Nanobody variants against a RelE/ParE family toxin

The binder covers a largely helical surface where hydrophobic side chains lie among acidic ones, with a tryptophan contributed by a strand. This surface belongs to a type II toxin-antitoxin system RelE/ParE family toxin from Xanthomonadaceae. Binding has not been measured, and every structure and outcome here is a computed prediction.

Target sequence: MKPARWRPLALRDVDEAAAWYGAEGGLALELAFTKALESAVTTLMRNPAAGSSRHAVVLKLPQIRVWPLKRFPYLLFYNERATDIVIWRVLHMQRDIPAWMSAHP

Starting nanobody: QVQLVESGGGLVQPGGSLRLSCAASGFNSFFYRMIWVRQAPGKGPEWIAYIAGDGVEFRDDSTKGRFTISRDNAKNTLYLQMTSLKPEDTALYYCARSRVSDDEIEYRGPGTQVTVSS

The predicted pose of the binder on its target:
Amino acid sequence: MKPARWRPLALRDVDEAAAWYGAEGGLALELAFTKALESAVTTLMRNPAAGSSRHAVVLKLPQIRVWPLKRFPYLLFYNERATDIVIWRVLHMQRDIPAWMSAHP
Amino acid sequence: QVQLVESGGGLVQPGGSLRLSCAASGFNSFFYRMIWVRQAPGKGPEWIAYIAGDGVEFRDDSTKGRFTISRDNAKNTLYLQMTSLKPEDTALYYCARSRVSDDEIEYRGPGTQVTVSS
């Protein structure tokens, strides 16, 4: 089981999403989102190779893998390192990904 | 349902050490900015430091190097390790939650008193 490390921008992604769900459905929906995220990260910590690598070429990030959150339209972007996994982004499937692909160096 | 409860305060001599705890419940503190703040009688609140994810930022130069902020994610508990305590450190210490993207406090605990006196 590899521990997860979070990039600051991934935490900002989560904050924006959680705030939006909180505004839409109150604390209960906000907690459901962060719990879905916890579950996804736990799965990846146990099985780092589970995420799809097919987006690596388009993103020009050869080690990036992608994992969908259960019940929420969000994708978790991460890579596996020797001793940990690194969470890069948590992005909405339609709204956020094109902007990230345009801005990412 | 969101709750923050501090503990570990007390009376200590100058030069002493204390470890404060902040137990969080009703939310996963990892996804939020968690802050230690202190307030002495008759003074305004002083932001000491905060933690978001693995990042720590000190806002009070007088405590930098003497205080350490940390979090145990398994226990959902925030810590403030204080060393080389001075009478000027006497204050009510509390933890607070804010959004990662701004500095506005959403929730705070009732605090724990730290008194540094000979």
């Amino acid at each position: 089981m590899k521990p997860a490390r979070w990039r600051p921008l991934a935490l900002r992604d989560v904050d924006e999403a959680a705030a939006w769900y909180g505004a839409e459905g109150g604390l209960a929906l906000e907690l459901a989102f962060t719990k879905a995220l916890e579950s996804a990260v736990t799965t990846l910590m146990r099985n780092p190779a589970a995420g799809s690598s097919r987006h690596a070429v388009v993103l020009k990030l050869p080690q990036i893998r992608v994992w969908p959150l259960k019940r929420f339209p969000y994708l978790l972007f991460y890579n596996e390192r020797a001793t940990d996994i690194v969470i890069w982004r948590v992005l909405h499937m339609q709204r956020d990904i094109p902007a990230w692909m345009s801005a990412h160096p | 349902q969101v709750q923050l409860v501090e503990s570990g305060g007390g009376l200590v001599q100058p030069g002493g050490s204390l470890r404060l705890s902040c137990a969080a419940s009703g939310f996963n503190s990892f996804f939020y900015r968690m802050i230690w703040v202190r307030q002495a009688p008759g003074k305004g609140p002083e932001w000491i430091a905060y933690i978001a994810g693995d990042g720590v930022e000190f806002r009070d130069d007088s405590t930098k190097g003497r205080f350490t902020i940390s979090r145990d994610n398994a226990k959902n508990t925030l810590y403030l390790q204080m060393t080389s305590l001075k009478p000027e450190d006497t204050a009510l210490y509390y933890c607070a939650r804010s959004r990662v993207s701004d500095d506005e406090i959403e929730y705070r605990g009732p605090g724990t008193q730290v008194t540094v006196s000979s």

Numbering runs sequentially along each chain and follows no antibody scheme. At the start, the binder's CDR1 loop sets F30 against target W6 and L11, and F31 against target W6, V14, T34, L37 and E38. Binder N28 and Y32 hydrogen-bond to target E38 and E30, respectively. In CDR3, R99 meets target A19 and V100 meets target D15, while framework V2 rests on target L27.

Each round mutates the binder and is compared with the reference, the best design so far, which changes only when a mutation is kept.

1. Q: What does D54I, in CDR2, do to the starting design?

A: The modelled interaction gets much weaker. Binder D54 only grazes target R5, yet with isoleucine the nanobody cannot be placed reliably. An acidic side chain may suit the positive charge of that arginine, though so slight a contact does not explain so large a loss.

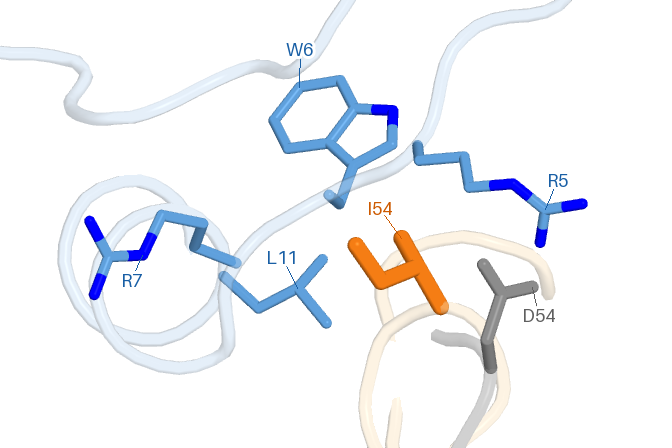
D54I overlaid on the reference pose, with the old side chain gray, the new one orange, and target R5, W6, R7 and L11 blue. The close-ups each come from a single predicted structure, whose polar contacts are dashed; the text follows the consensus of the predictions, so the two can differ.

2. Q: How does F27V, in CDR1, fare?

A: It is strongly disfavored by the calculation. Binder F27 has only marginal contact with target L31, but the valine variant has no dependable binding position. The ring may support the shape of CDR1, a role that target contacts alone would not reveal.

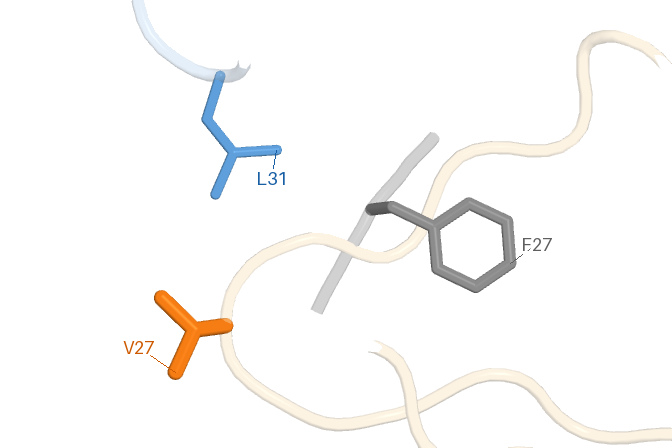
F27V superimposed on the reference pose, beside target L31.

3. Q: F31L exchanges an aromatic CDR1 side chain for an aliphatic one. What follows?

A: A far weaker modelled interaction. Binder F31 nestles among target W6, V14, T34, L37 and E38, whereas with leucine the arrangement of the complex is uncertain. Hydrophobicity alone seems insufficient here, and the size and flat shape of the ring probably matter.

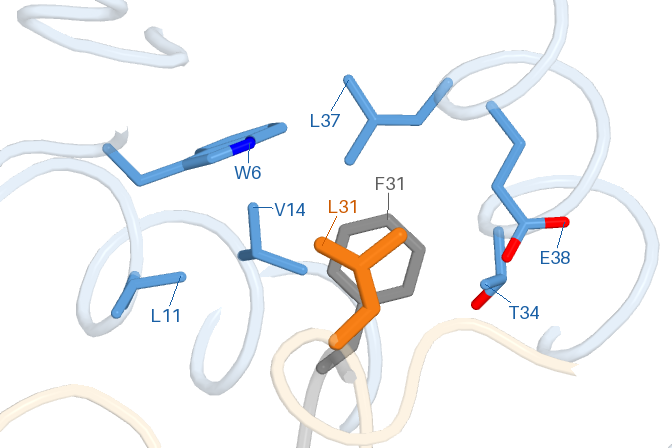
F31L among target W6, L11, V14, T34, L37 and E38.

4. Q: What is the effect of R99I, in CDR3?

A: The calculation disfavors it heavily. Binder R99 lies against target A19, and no trustworthy pose emerges with isoleucine. A short, uncharged side chain plausibly suits this spot poorly, since acidic target D15 and E30 are nearby.

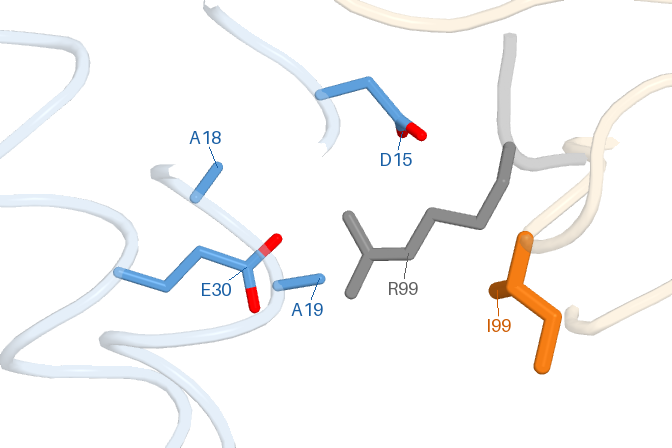
R99I laid over the reference pose, with target D15, A18, A19 and E30.

5. Q: How does A52V, in CDR2, compare with the reference?

A: The modelled interaction gets stronger, and A52V is kept. Alanine scarcely reaches target L11, while valine sits against it. The added methyl groups probably fill a gap beside the leucine and bury more hydrophobic surface.

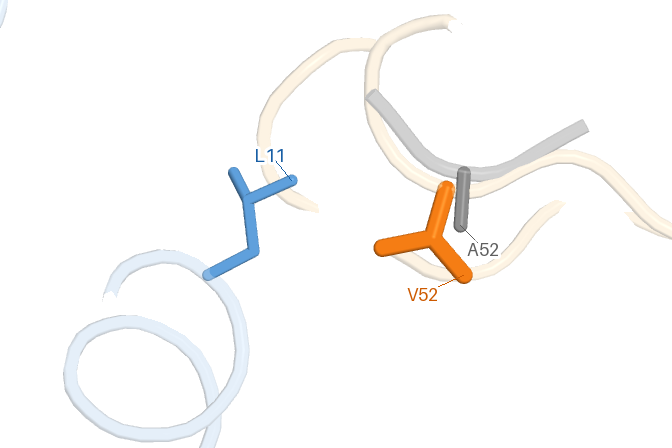
A52V next to target L11.

6. Q: With A52V in place, what does F31V do in CDR1?

A: It makes the modelled interaction much weaker. Valine still meets target V14, T34, L37 and E38, but misses W6, and the nanobody shifts. Binder V2 leaves target L27, binder F30 leaves target W6, and binder R99 loses the salt bridge to target D15 that it has in the reference. As with F31L, a smaller side chain seems unable to anchor the loop.

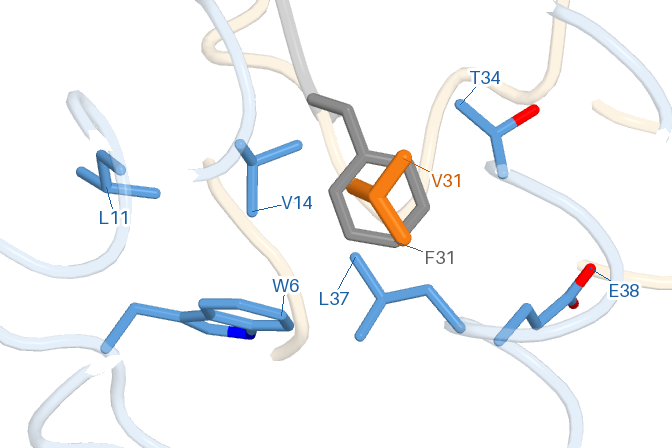
F31V surrounded by target W6, L11, V14, T34, L37 and E38.

7. Q: What happens with F30V, one position earlier in CDR1?

A: This mutation is disfavored by a wide margin in the calculation. Binder F30 leans on target W6 in the reference, and the valine variant cannot be positioned with confidence. A broad aromatic ring likely covers the tryptophan in a way that valine cannot.

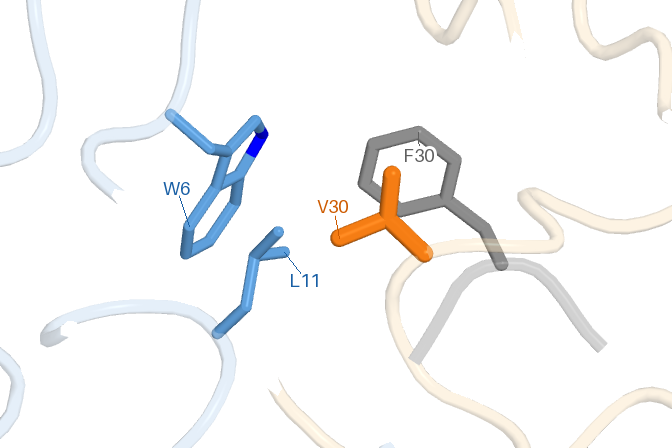
F30V with target W6 and L11.

8. Q: V100A shortens a CDR3 side chain. What is the result?

A: The modelled interaction weakens sharply. Binder V100 rests on target D15, whereas alanine lies against target A18 and A19 and makes a backbone hydrogen bond to E30. Binder Y32 gains contact with target T34, but binder R99 loses both its salt bridge to target D15 and its contact with A19. The new contacts apparently do not repay those losses.

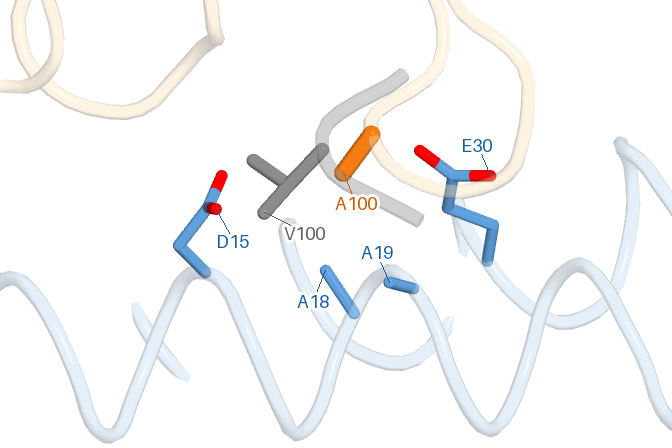
V100A with target D15, A18, A19 and E30, the reference binder overlaid on the new pose.

9. Q: How does the calculation treat Y32V, in CDR1?

A: It favors the mutation, which joins A52V in the reference. Binder Y32 touches target A18 and E30 and hydrogen-bonds to the latter, while valine makes no consistent target contact. The contacts do not explain the gain, though removing the bulky ring might let neighboring residues settle better.

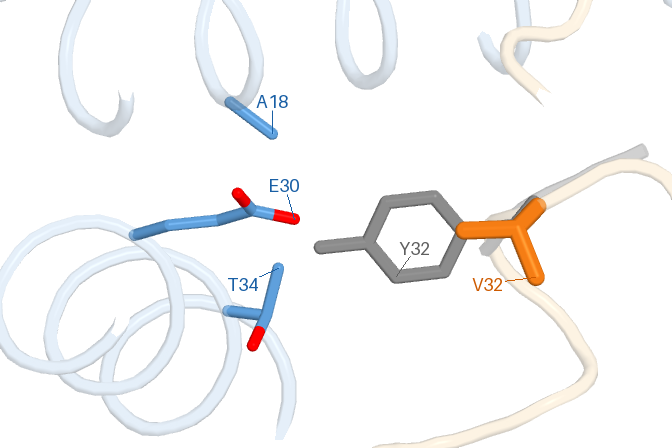
Y32V near target A18, E30 and T34.

10. Q: What comes of G26Y, in CDR1?

A: The modelled interaction becomes far weaker. Binder G26 just brushes target L31, and with tyrosine the placement of the nanobody is unreliable. The large ring may be hard to accommodate at this point in the loop.

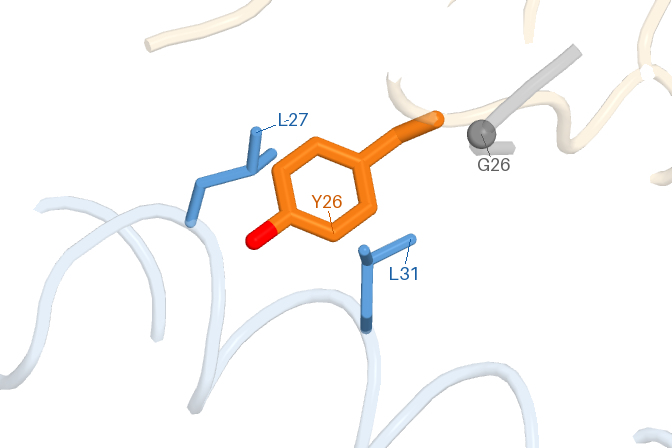
G26Y beside target L27 and L31.

11. Q: How does V100H, in CDR3, perform?

A: It is strongly disfavored by the calculation. Valine contacts target D15 and hydrogen-bonds to it through the backbone. Histidine also touches and hydrogen-bonds to D15, but the backbone bond is no longer seen. That particular geometry may matter, although such similar contacts leave the size of the loss unexplained.

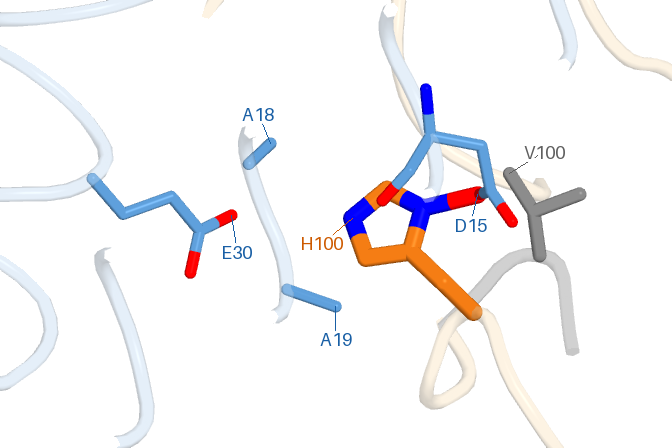
V100H with target D15, A18, A19 and E30, the reference binder superimposed on the new pose.

12. Q: What does V100A do in CDR3 now that the reference carries A52V+Y32V?

A: Again the modelled interaction is much weaker. Alanine trades target D15 for A18, A19 and a backbone hydrogen bond to E30, and the nanobody moves. Binder R33 forms a salt bridge with target D15, and binder S101 and E106 reach target A23 and L27. Meanwhile binder V2, F31 and V52 lose target L27, V14 and L11, respectively. Valine at position 100 seems to help hold the whole interface in register.

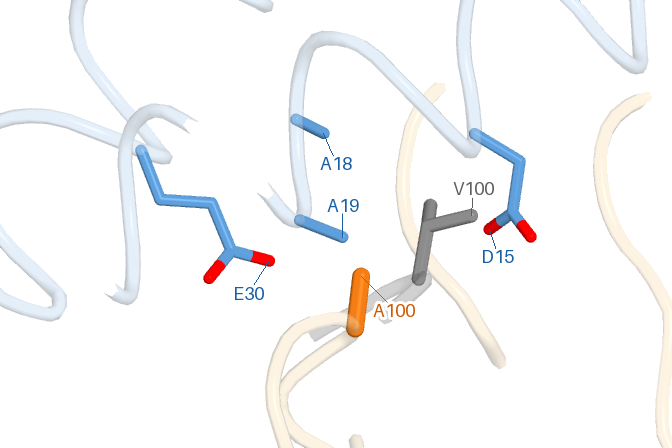
V100A near target D15, A18, A19 and E30, with the reference binder laid over the new pose.

13. Q: D54K reverses a charge in CDR2. How does it fare?

A: The calculation disfavors it. Neither side chain keeps a steady hold on the target, so direct contacts offer no explanation. Both D54K and D54I remove a negative charge near target R5, which may cost some longer-range attraction.

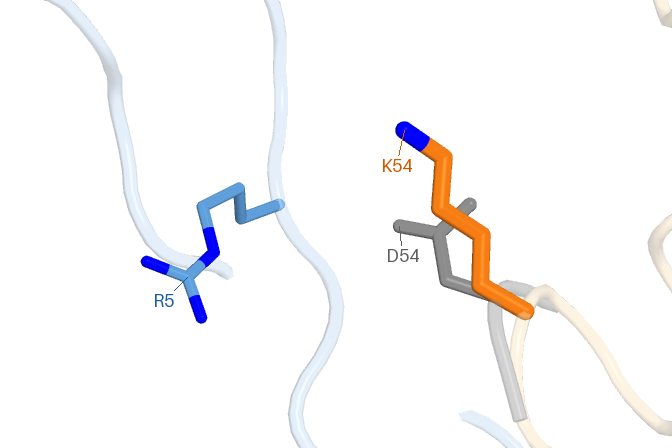
D54K and target R5.

14. Q: What is the effect of G26P, in CDR1?

A: The modelled interaction strengthens, and G26P is carried forward. Where glycine only skims target L31, proline fits against both L27 and L31. Binder N28 loses its packing against target E38 but keeps the hydrogen bond, and binder R99 gives up a salt bridge to target E30. Unlike the bulkier tyrosine, proline's compact nonpolar ring appears to match the leucines, and it may also stiffen the loop.

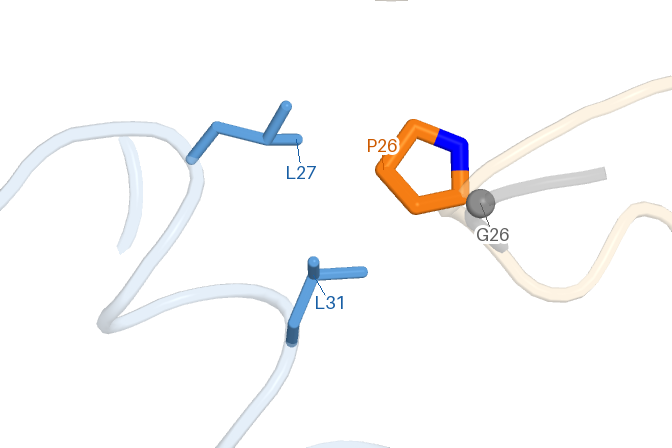
G26P beside target L27 and L31.

15. Q: How does N28D, in CDR1, compare with the reference?

A: It gives a much weaker modelled interaction. Binder N28 hydrogen-bonds to target E38, whereas aspartate puts a negative charge close to that glutamate. The shape hardly changes, so the lost hydrogen-bond donor and the added repulsion are the likely causes.

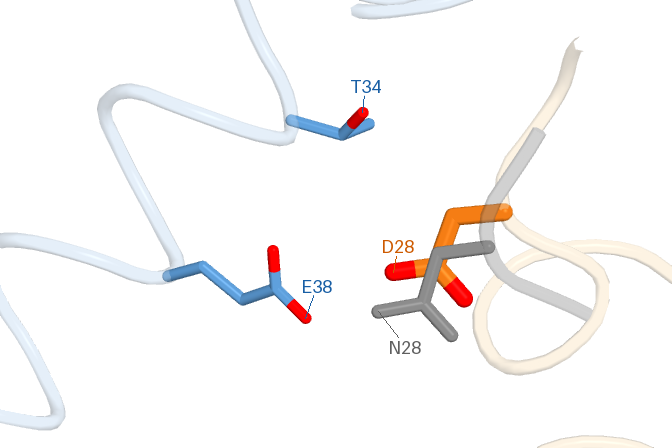
N28D with target T34 and E38.

16. Q: What does N28V do at the same position?

A: The calculation strongly disfavors it. Valine cannot replace the hydrogen bond to target E38 and finds no lasting contact. Binder F27 and F31 gain contact with target L31 and E38, respectively, while binder F30 loses target L11. Since valine is neutral, this round suggests that the amide itself is valuable, beyond simply avoiding repulsion.

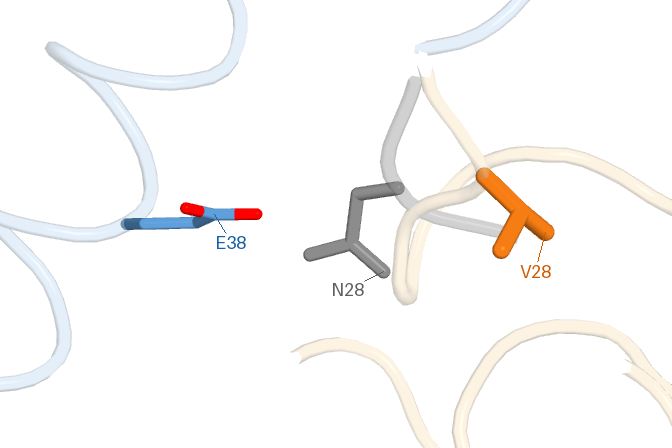
N28V next to target E38.

17. Q: What follows from R97G, in CDR3?

A: The modelled interaction weakens greatly. Binder R97 forms a salt bridge with target E30, and the glycine variant yields no convincing pose. Losing the charge pair is a probable cause, and extra backbone flexibility may contribute.

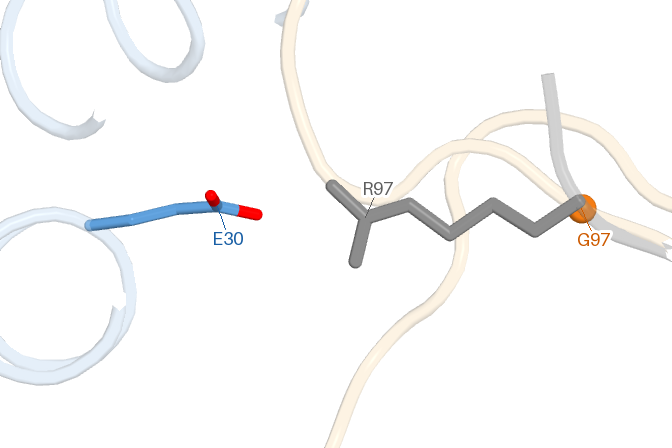
R97G overlaid on the reference pose, with target E30.

18. Q: R99K swaps one basic CDR3 residue for another. What is the outcome?

A: It is disfavored by the calculation. Arginine lies along target D15 and A19 and forms a salt bridge with D15, while lysine hardly reaches either. Binder F31 gains contact with target E38, without offsetting the loss. Together with R99I, this suggests that arginine's reach and broad guanidinium group matter as well as its charge.

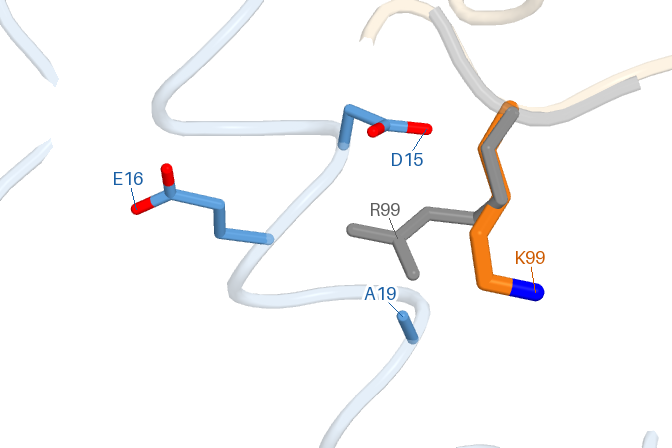
R99K near target D15, E16 and A19.

The best design overall is G26P+Y32V+A52V. Its modelled interaction is much stronger than that of the start, and its interface is predicted with confidence.

Final nanobody: QVQLVESGGGLVQPGGSLRLSCAASPFNSFFVRMIWVRQAPGKGPEWIAYIVGDGVEFRDDSTKGRFTISRDNAKNTLYLQMTSLKPEDTALYYCARSRVSDDEIEYRGPGTQVTVSS

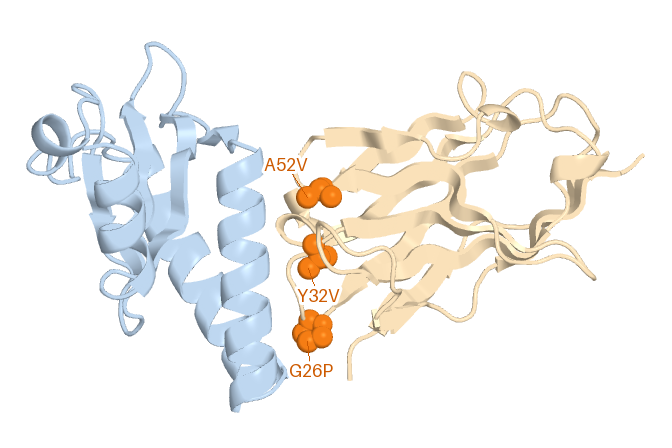
The whole final complex, with the target pale blue, the binder pale orange, and the side chains that differ from the start as orange spheres.

Against this target, the predictions favor aromatic rings at binder F30 and F31, covering the patch formed by target W6, L11, V14, T34 and L37. Compact nonpolar side chains extend that cover: binder V52 on target L11, binder P26 on target L27 and L31, and binder V2 on target L27. The acidic residues are best met by specific partners: the amide of binder N28 for target E38, binder R97 for target E30, and binder R99 with the backbone of V100 for target D15. At binder position 32, valine is preferred to tyrosine despite making less contact.

The predictions argue against shrinking binder F27, F30 or F31, placing tyrosine at position 26, or putting a negative charge beside target E38. They also favor leaving binder N28, D54, R97, R99 and V100 as they are, since even a conservative swap or one that adds contacts can weaken the modelled interaction.